# Mutating a helical minibinder against a DUF1292 protein

Target, a DUF1292 domain-containing protein from Desulfobacterales: MELDQTMEAYGFKISSSCSGFEWYVKEVEYKGNDAFVTITADDELHLPESVDEPVVVNITDHNSGNELETPQRFESLKSYLDTLNPPS

Starting binder, 89 residues: SRKEELEEIARIVIDMENAIMKAKSIKEIKEIIKKYRQEPKVRKIAEELEELVKKELEKGGISHSKLRQIVLRALARVLRKLHLLIEAQ

The predicted pose of the binder on its target:
């Protein structure tokens, strides 16, 4: 509950594949292109359950679906969020 | 339409994922992937999974449970890409 409110404050929503895989997703502009940022737990199969959990962050081109960067692992969701502008 | 084609590909990938989730041996994982290699719409995906499995087996000592997890992770990435593309349509 509190985690979802935190993620929403940073502009993320939950998306899913209908098969039970879930991720946080946010639309961004990346190097002049529309893109999606996605966040999963370290296993890349589930949502992280807390801000202290390791996460994998991916940036995907909106139109092609290609990864724009190699997926980047952060030691915690909090450490990733600290790289972003604070909500407000 | 492109959206409908992507949705059909996603349905086939979901079928493959469900089959992999139920696999109880390395042999079953390999047979499932080989089966889906026969589907033109997902052939490239299945070929990439075959190469992934081959590389993991060459390392030695892997359990079917760990191999299944690796394959499911690869399928999850494919499904996420497909859903993002469908959403962008």
């Amino acid at each position: 509950m509190e985690l979802d409110q935190t993620m929403e404050a940073y502009g993320f929503k939950i998306s899913s594949s209908c098969s039970g895989f879930e991720w946080y997703v946010k639309e961004v502009e990346y190097k002049g292109n529309d893109a999606f940022v996605t966040i999963t737990a370290d296993d890349e199969l589930h949502l992280p359950e807390s801000v202290d959990e390791p996460v994998v962050v991916n940036i995907t081109d909106h139109n092609s679906g290609n990864e724009l960067e190699t997926p980047q692992r952060f030691e915690s969701l909090k450490s990733y969020l600290d790289t972003l502008n604070p909500p407000s | 339409s492109r959206k409908e084609e992507l949705e059909e590909i996603a349905r086939i990938v979901i079928d493959m994922e469900n089959a992999i989730m139920k696999a109880k041996s390395i042999k079953e994982i390999k047979e499932i992937i080989k089966k889906y290699r026969q589907e033109p719409k997902v052939r490239k995906i299945a070929e990439e999974l075959e190469e992934l499995v081959k590389k993991e087996l060459e390392k030695g000592g892997i359990s079917h449970s760990k191999l299944r997890q690796i394959v499911l992770r690869a399928l999850a990435r494919v499904l996420r890409k497909l859903h993002l593309l469908i959403e962008a349509q």

The target site combines strand residues, including aromatic F21, W23 and F36 and polar S17, T38 and T60, with loops at C18–S19, D43–L45 and H62–N66. All structures and binding outcomes here come from computation, not experiment. The starting binder has no reliably predicted placement, and it serves as the first running best.

## Mutant 1: H83Y

H83Y, in binder helix 4, makes no appreciable difference to the calculation. With either histidine or the larger tyrosine, the binder's position remains uncertain, so there are no contacts to interpret. The starting sequence stays.

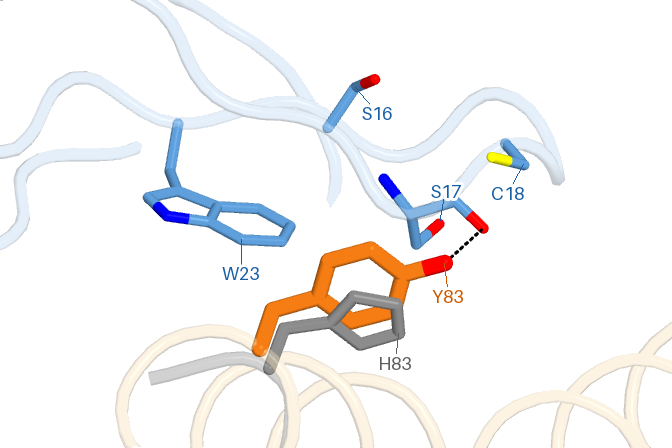
H83Y near target S16, S17, C18 and W23, with the old side chain gray, the new one orange and target residues blue. Here and below, any dashes link polar atoms that lie close in one sampled model; the description keeps to bonds found in a majority of the models.

## Mutant 2: R2F, R80K, L84G

R2F in helix 1, together with R80K and L84G in helix 4, is disfavored by the calculation. Neither version docks convincingly. Glycine removes a hydrophobic side chain and tends to destabilize helices, but we cannot single it out. All three mutations are dropped.

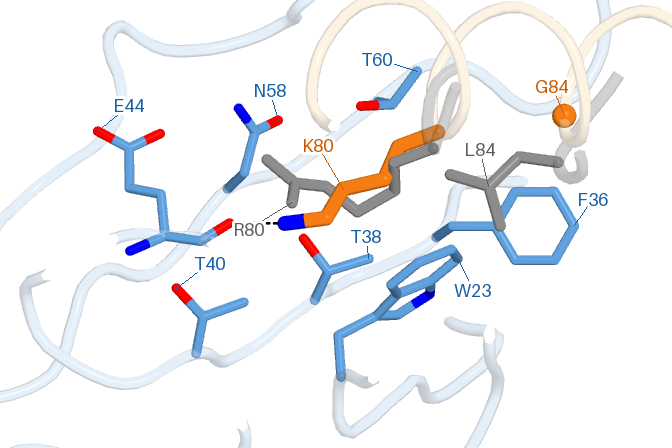
R80K and L84G with target W23, F36, T38, E44 and T60.

## Mutant 3: A76E

The calculation disfavors A76E, which replaces a methyl group on helix 4 with a longer, charged side chain. Without a dependable complex on either side, contacts cannot explain the result. Alanine stays.

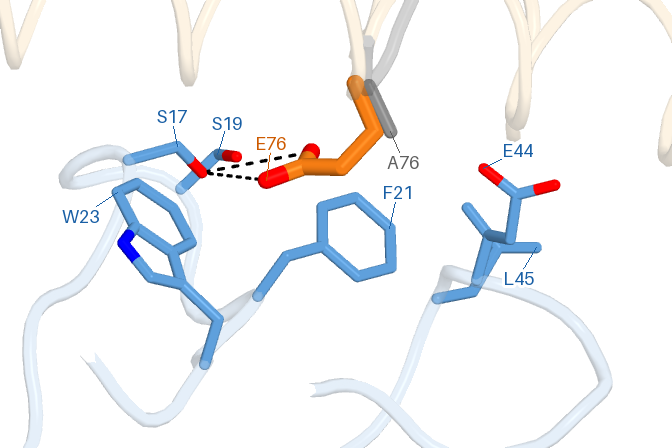
A76E with target F21, W23, E44 and L45.

## Mutant 4: E17R

E17R, a charge reversal in helix 1, comes out about level with the running best. The arginine does acquire modelled contacts, hydrogen bonding to the backbone of target S19 and resting against F21. These bring no overall advantage, and the mutation is not kept.

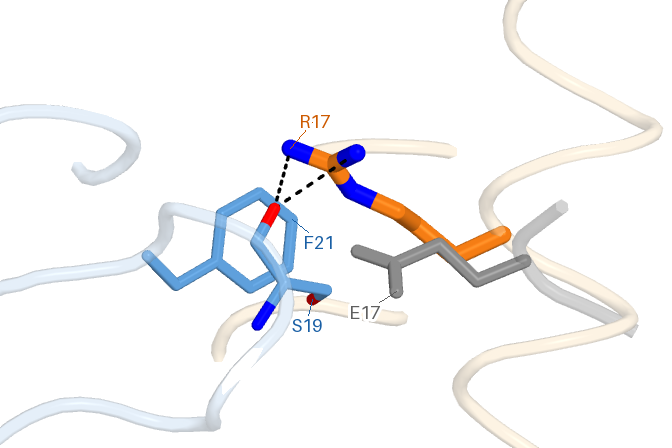
E17R beside target S19 and F21.

## Mutant 5: I14D

I14D, also in helix 1, is strongly favored by the calculation. Where the isoleucine version had no settled position, the aspartate nestles against target C18 and S19 and hydrogen bonds to both the backbone and side chain of S19. A short carboxylate suits a loop offering amide and hydroxyl donors, which isoleucine cannot satisfy, and this probably anchors the helix. This mutant becomes the running best.

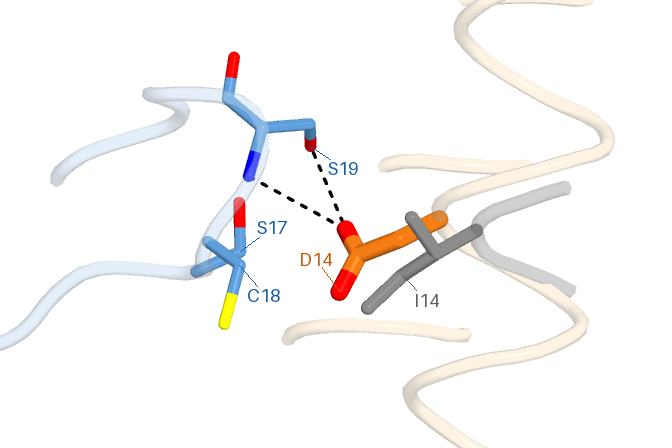
I14D with target S17, C18 and S19.

## Mutant 6: N18D

With N18D, one turn along helix 1, the calculation is essentially unmoved. Asparagine and aspartate both merely graze target S19, so a second carboxylate seems to add nothing at this loop. N18 is retained.

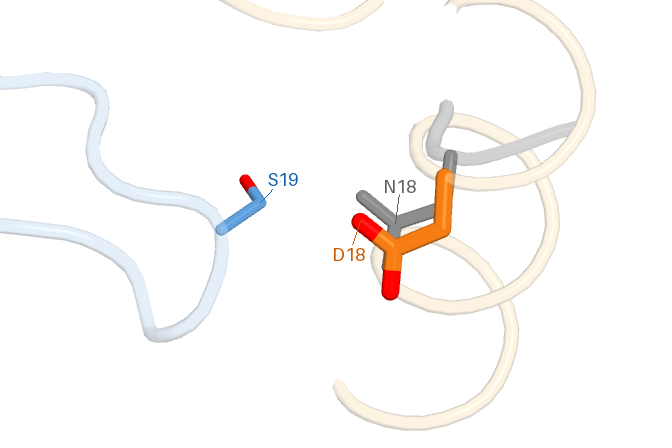
N18D beside target S19.

## Mutant 7: M21K, H83N, E87M

The combination of M21K in helix 1 with H83N and E87M in helix 4 is favored by the calculation. Binder K21 brushes target S19, whereas methionine had no persistent contact. Binder N83 keeps the histidine's contact with target W23 but loses S17.

Binder E87 lay against target F36 and formed a salt bridge with K13, while also sitting near the like charge of target E27. Methionine keeps the F36 contact and gives up both electrostatic interactions. A neutral, flexible side chain may suit that aromatic neighbor better, though no mutation here is tested alone. All three enter the running best.

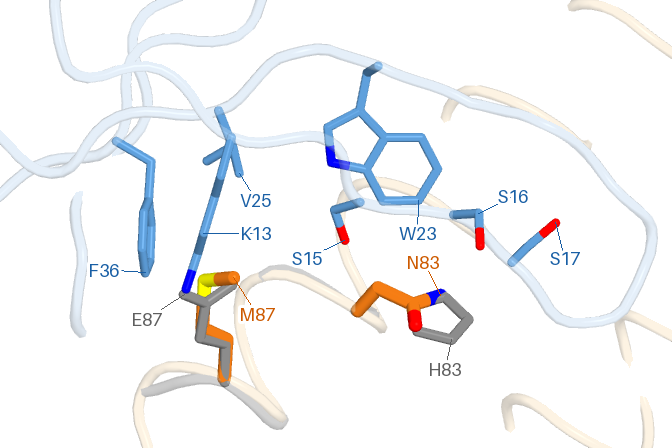
E87M and H83N with target K13, S17, W23 and F36.

## Mutant 8: N18D

N18D, tried in this new background, again leaves the calculation about where it was. Amide and carboxylate alike make only glancing contact with target S19, and the running best is unchanged.

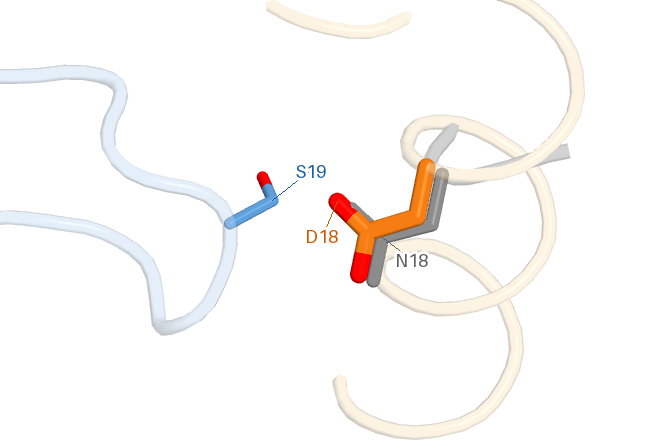
N18D and neighboring target S19.

## Mutant 9: E7K, D14L, A88K

E7K and D14L in helix 1, plus A88K in helix 4, are heavily disfavored by the calculation. The binder no longer has a trustworthy placement. Its E7 had no lasting target contact, but A88 sat against target F36 and H62, and D14 held the C18–S19 loop. Leucine cannot make the aspartate's hydrogen bonds, a likely cause given mutant 5, although either lysine could contribute. None is kept.

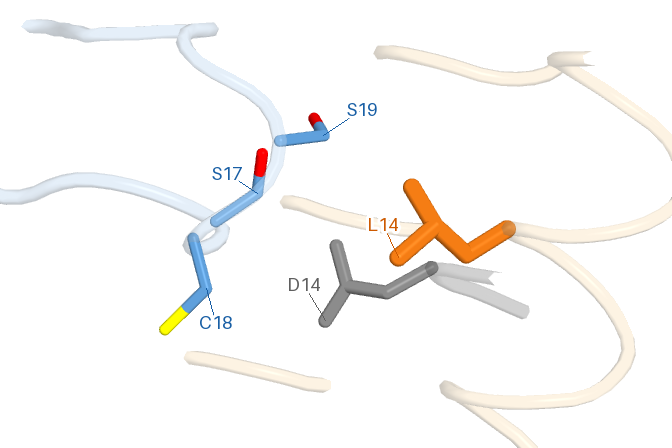
D14L with target S17, C18 and S19.

## Mutant 10: K30I

The calculation is indifferent to K30I in helix 2. Neither side chain engages the target consistently, as expected for a position away from the interface. Lysine stays.

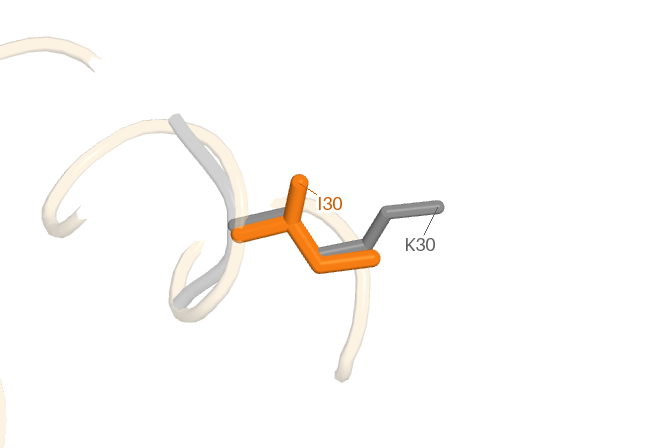
K30I, with no target residue near enough to be drawn.

## Mutant 11: R77Y

R77Y, on helix 4, is disfavored by the calculation. Arginine formed a salt bridge with target E44, while tyrosine only skims target E67. Binder R73 also loses its contact with E44, and binder R80 its salt bridge to that residue. R77 therefore appears to help hold a cluster of positive side chains against this acidic loop, and it is retained.

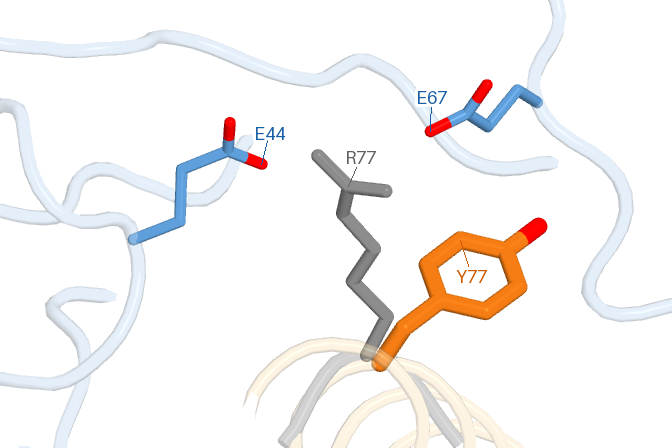
R77Y with target E44 and E67.

## Mutant 12: D14K, E17L, A76E

The calculation strongly disfavors D14K and E17L in helix 1 combined with A76E in helix 4. A credible docking position is lost, and with it the contacts of binder D14 with target C18 and S19, binder E17 with S19 and F21, and binder A76 with F21. Lysine cannot accept the loop's hydrogen bonds, and glutamate at 76 may crowd the F21 ring. A76E was also disfavored alone, but the blame here cannot be apportioned. The set is discarded.

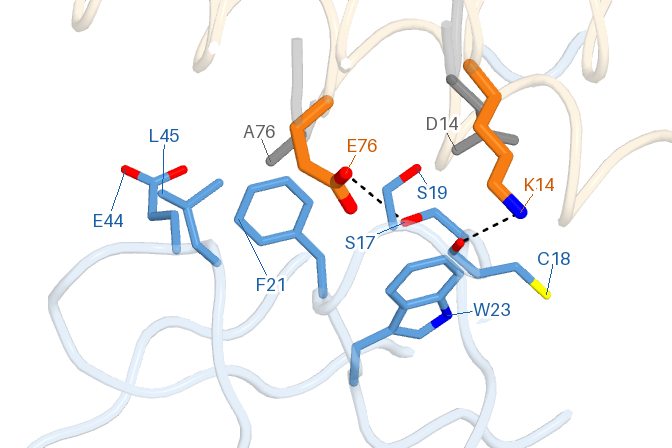
A76E and D14K with target C18, S19, F21 and E44.

## Mutant 13: L85N

L85N, near the end of helix 4, is disfavored by the calculation. Leucine lay against target S64 and G65, whereas asparagine finds no stable partner, and binder A88 loses contact with target F36. Glycine leaves the loop backbone exposed, and leucine's nonpolar bulk plausibly covers it and steadies the helix end. L85 stays.

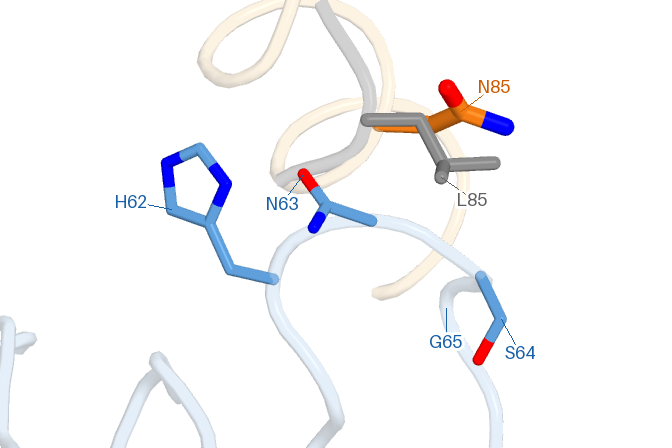
L85N beside the target loop H62–G65.

## Mutant 14: E17A

E17A in helix 1 is favored by the calculation, and by a wide margin. Glutamate touched target S19 and F21, while alanine touches only F21. Its neighbors gain, however: binder N18 now sits properly against S19, and binder K21 reaches F21. A small side chain probably lets the helix settle closer, which would also fit the lack of benefit from arginine earlier. This is the new running best.

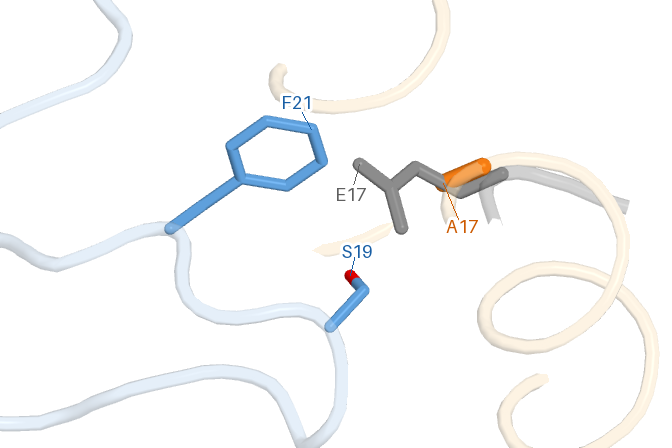
E17A with target S19 and F21.

## Mutant 15: L84Y

L84Y, on helix 4, is sharply disfavored by the calculation. Leucine rested on target F36, T38 and T60. Tyrosine keeps F36 and T60, adds V25, and hydrogen bonds to W23 and T38. Elsewhere, binder R73 and R80 gain hydrogen bonds to the backbones of target D43 and E44 respectively, and binder R77 gains a salt bridge with target E67.

Against these gains, binder R80 loses target T38 and binder A88 loses target F36. The larger ring may push the helix out of its preferred seat, though the contacts alone do not explain so large a penalty. Leucine is kept.

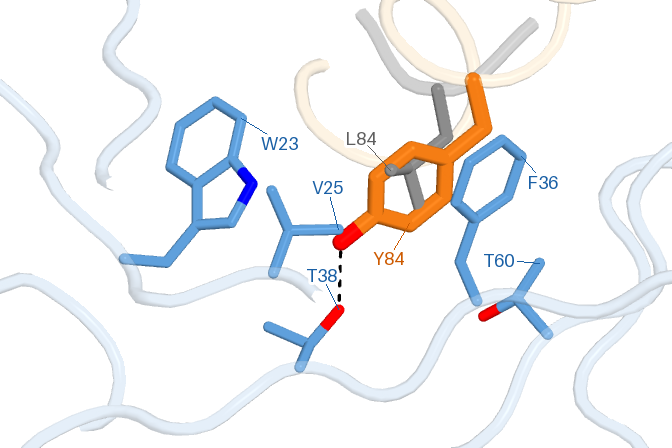
L84Y with target W23, V25, F36, T38 and T60.

## Mutant 16: A17I, N18D, R73Q

A17I and N18D in helix 1, with R73Q in helix 4, are strongly disfavored by the calculation. Binder I17 touches target S19 as well as F21, while position 18 slips to a marginal contact with S19. Binder Q73 trades the arginine's E44 contact for target L45 and a hydrogen bond to the D43 backbone. Binder D14 also loses its close fit against S19, and binder L79 leaves F21.

Renewed bulk at 17 may undo the closer approach that alanine allowed. N18D was neutral in earlier backgrounds, but none of the three is isolated here, and none is carried forward.

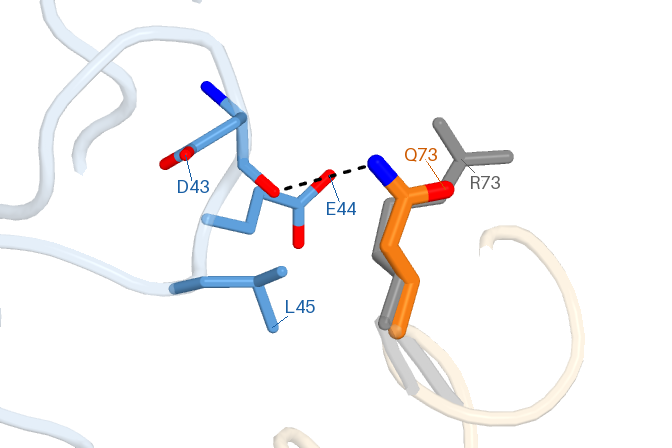
R73Q with target D43, E44 and L45.

## The best design and what the target wants

The best design is mutant 14, carrying I14D, E17A, M21K, H83N and E87M. The calculation strongly favors it over the start and models its interface with confidence.

Final binder: SRKEELEEIARIVDDMANAIKKAKSIKEIKEIIKKYRQEPKVRKIAEELEELVKKELEKGGISHSKLRQIVLRALARVLRKLNLLIMAQ

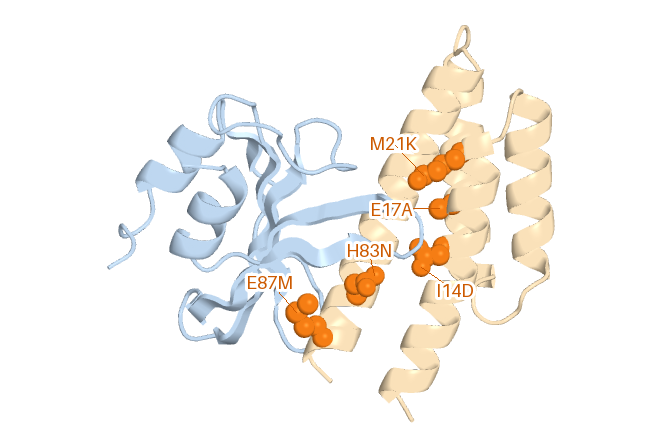
The final complex, with the target pale blue, the binder pale orange and side chains that differ from the start as orange spheres.

On binder helix 1, the predictions favor aspartate at 14, hydrogen bonding to the target's C18–S19 loop, and a small alanine at 17 against target F21. These are the clearest individual gains. Binder N18 and K21 add contacts with S19, and K21 joins binder L72, A76 and L79 around F21.

On helix 4, the predictions favor arginine at 77 to pair with target E44, with binder R73 alongside and R80 lying over target W23 and T38. They favor leucine at 84 on target F36, T38 and T60, and leucine at 85 on S64 and G65. Binder N83 meets W23, and M87 and A88 meet F36, though their individual contributions are untested.

The calculations argue against replacing D14, enlarging A17, putting glutamate at 76, tyrosine at 77 or 84, or asparagine at 85. Overall, they prefer a close fit over the aromatic strands with well-placed polar anchors at the loops, even when a larger side chain offers additional contacts.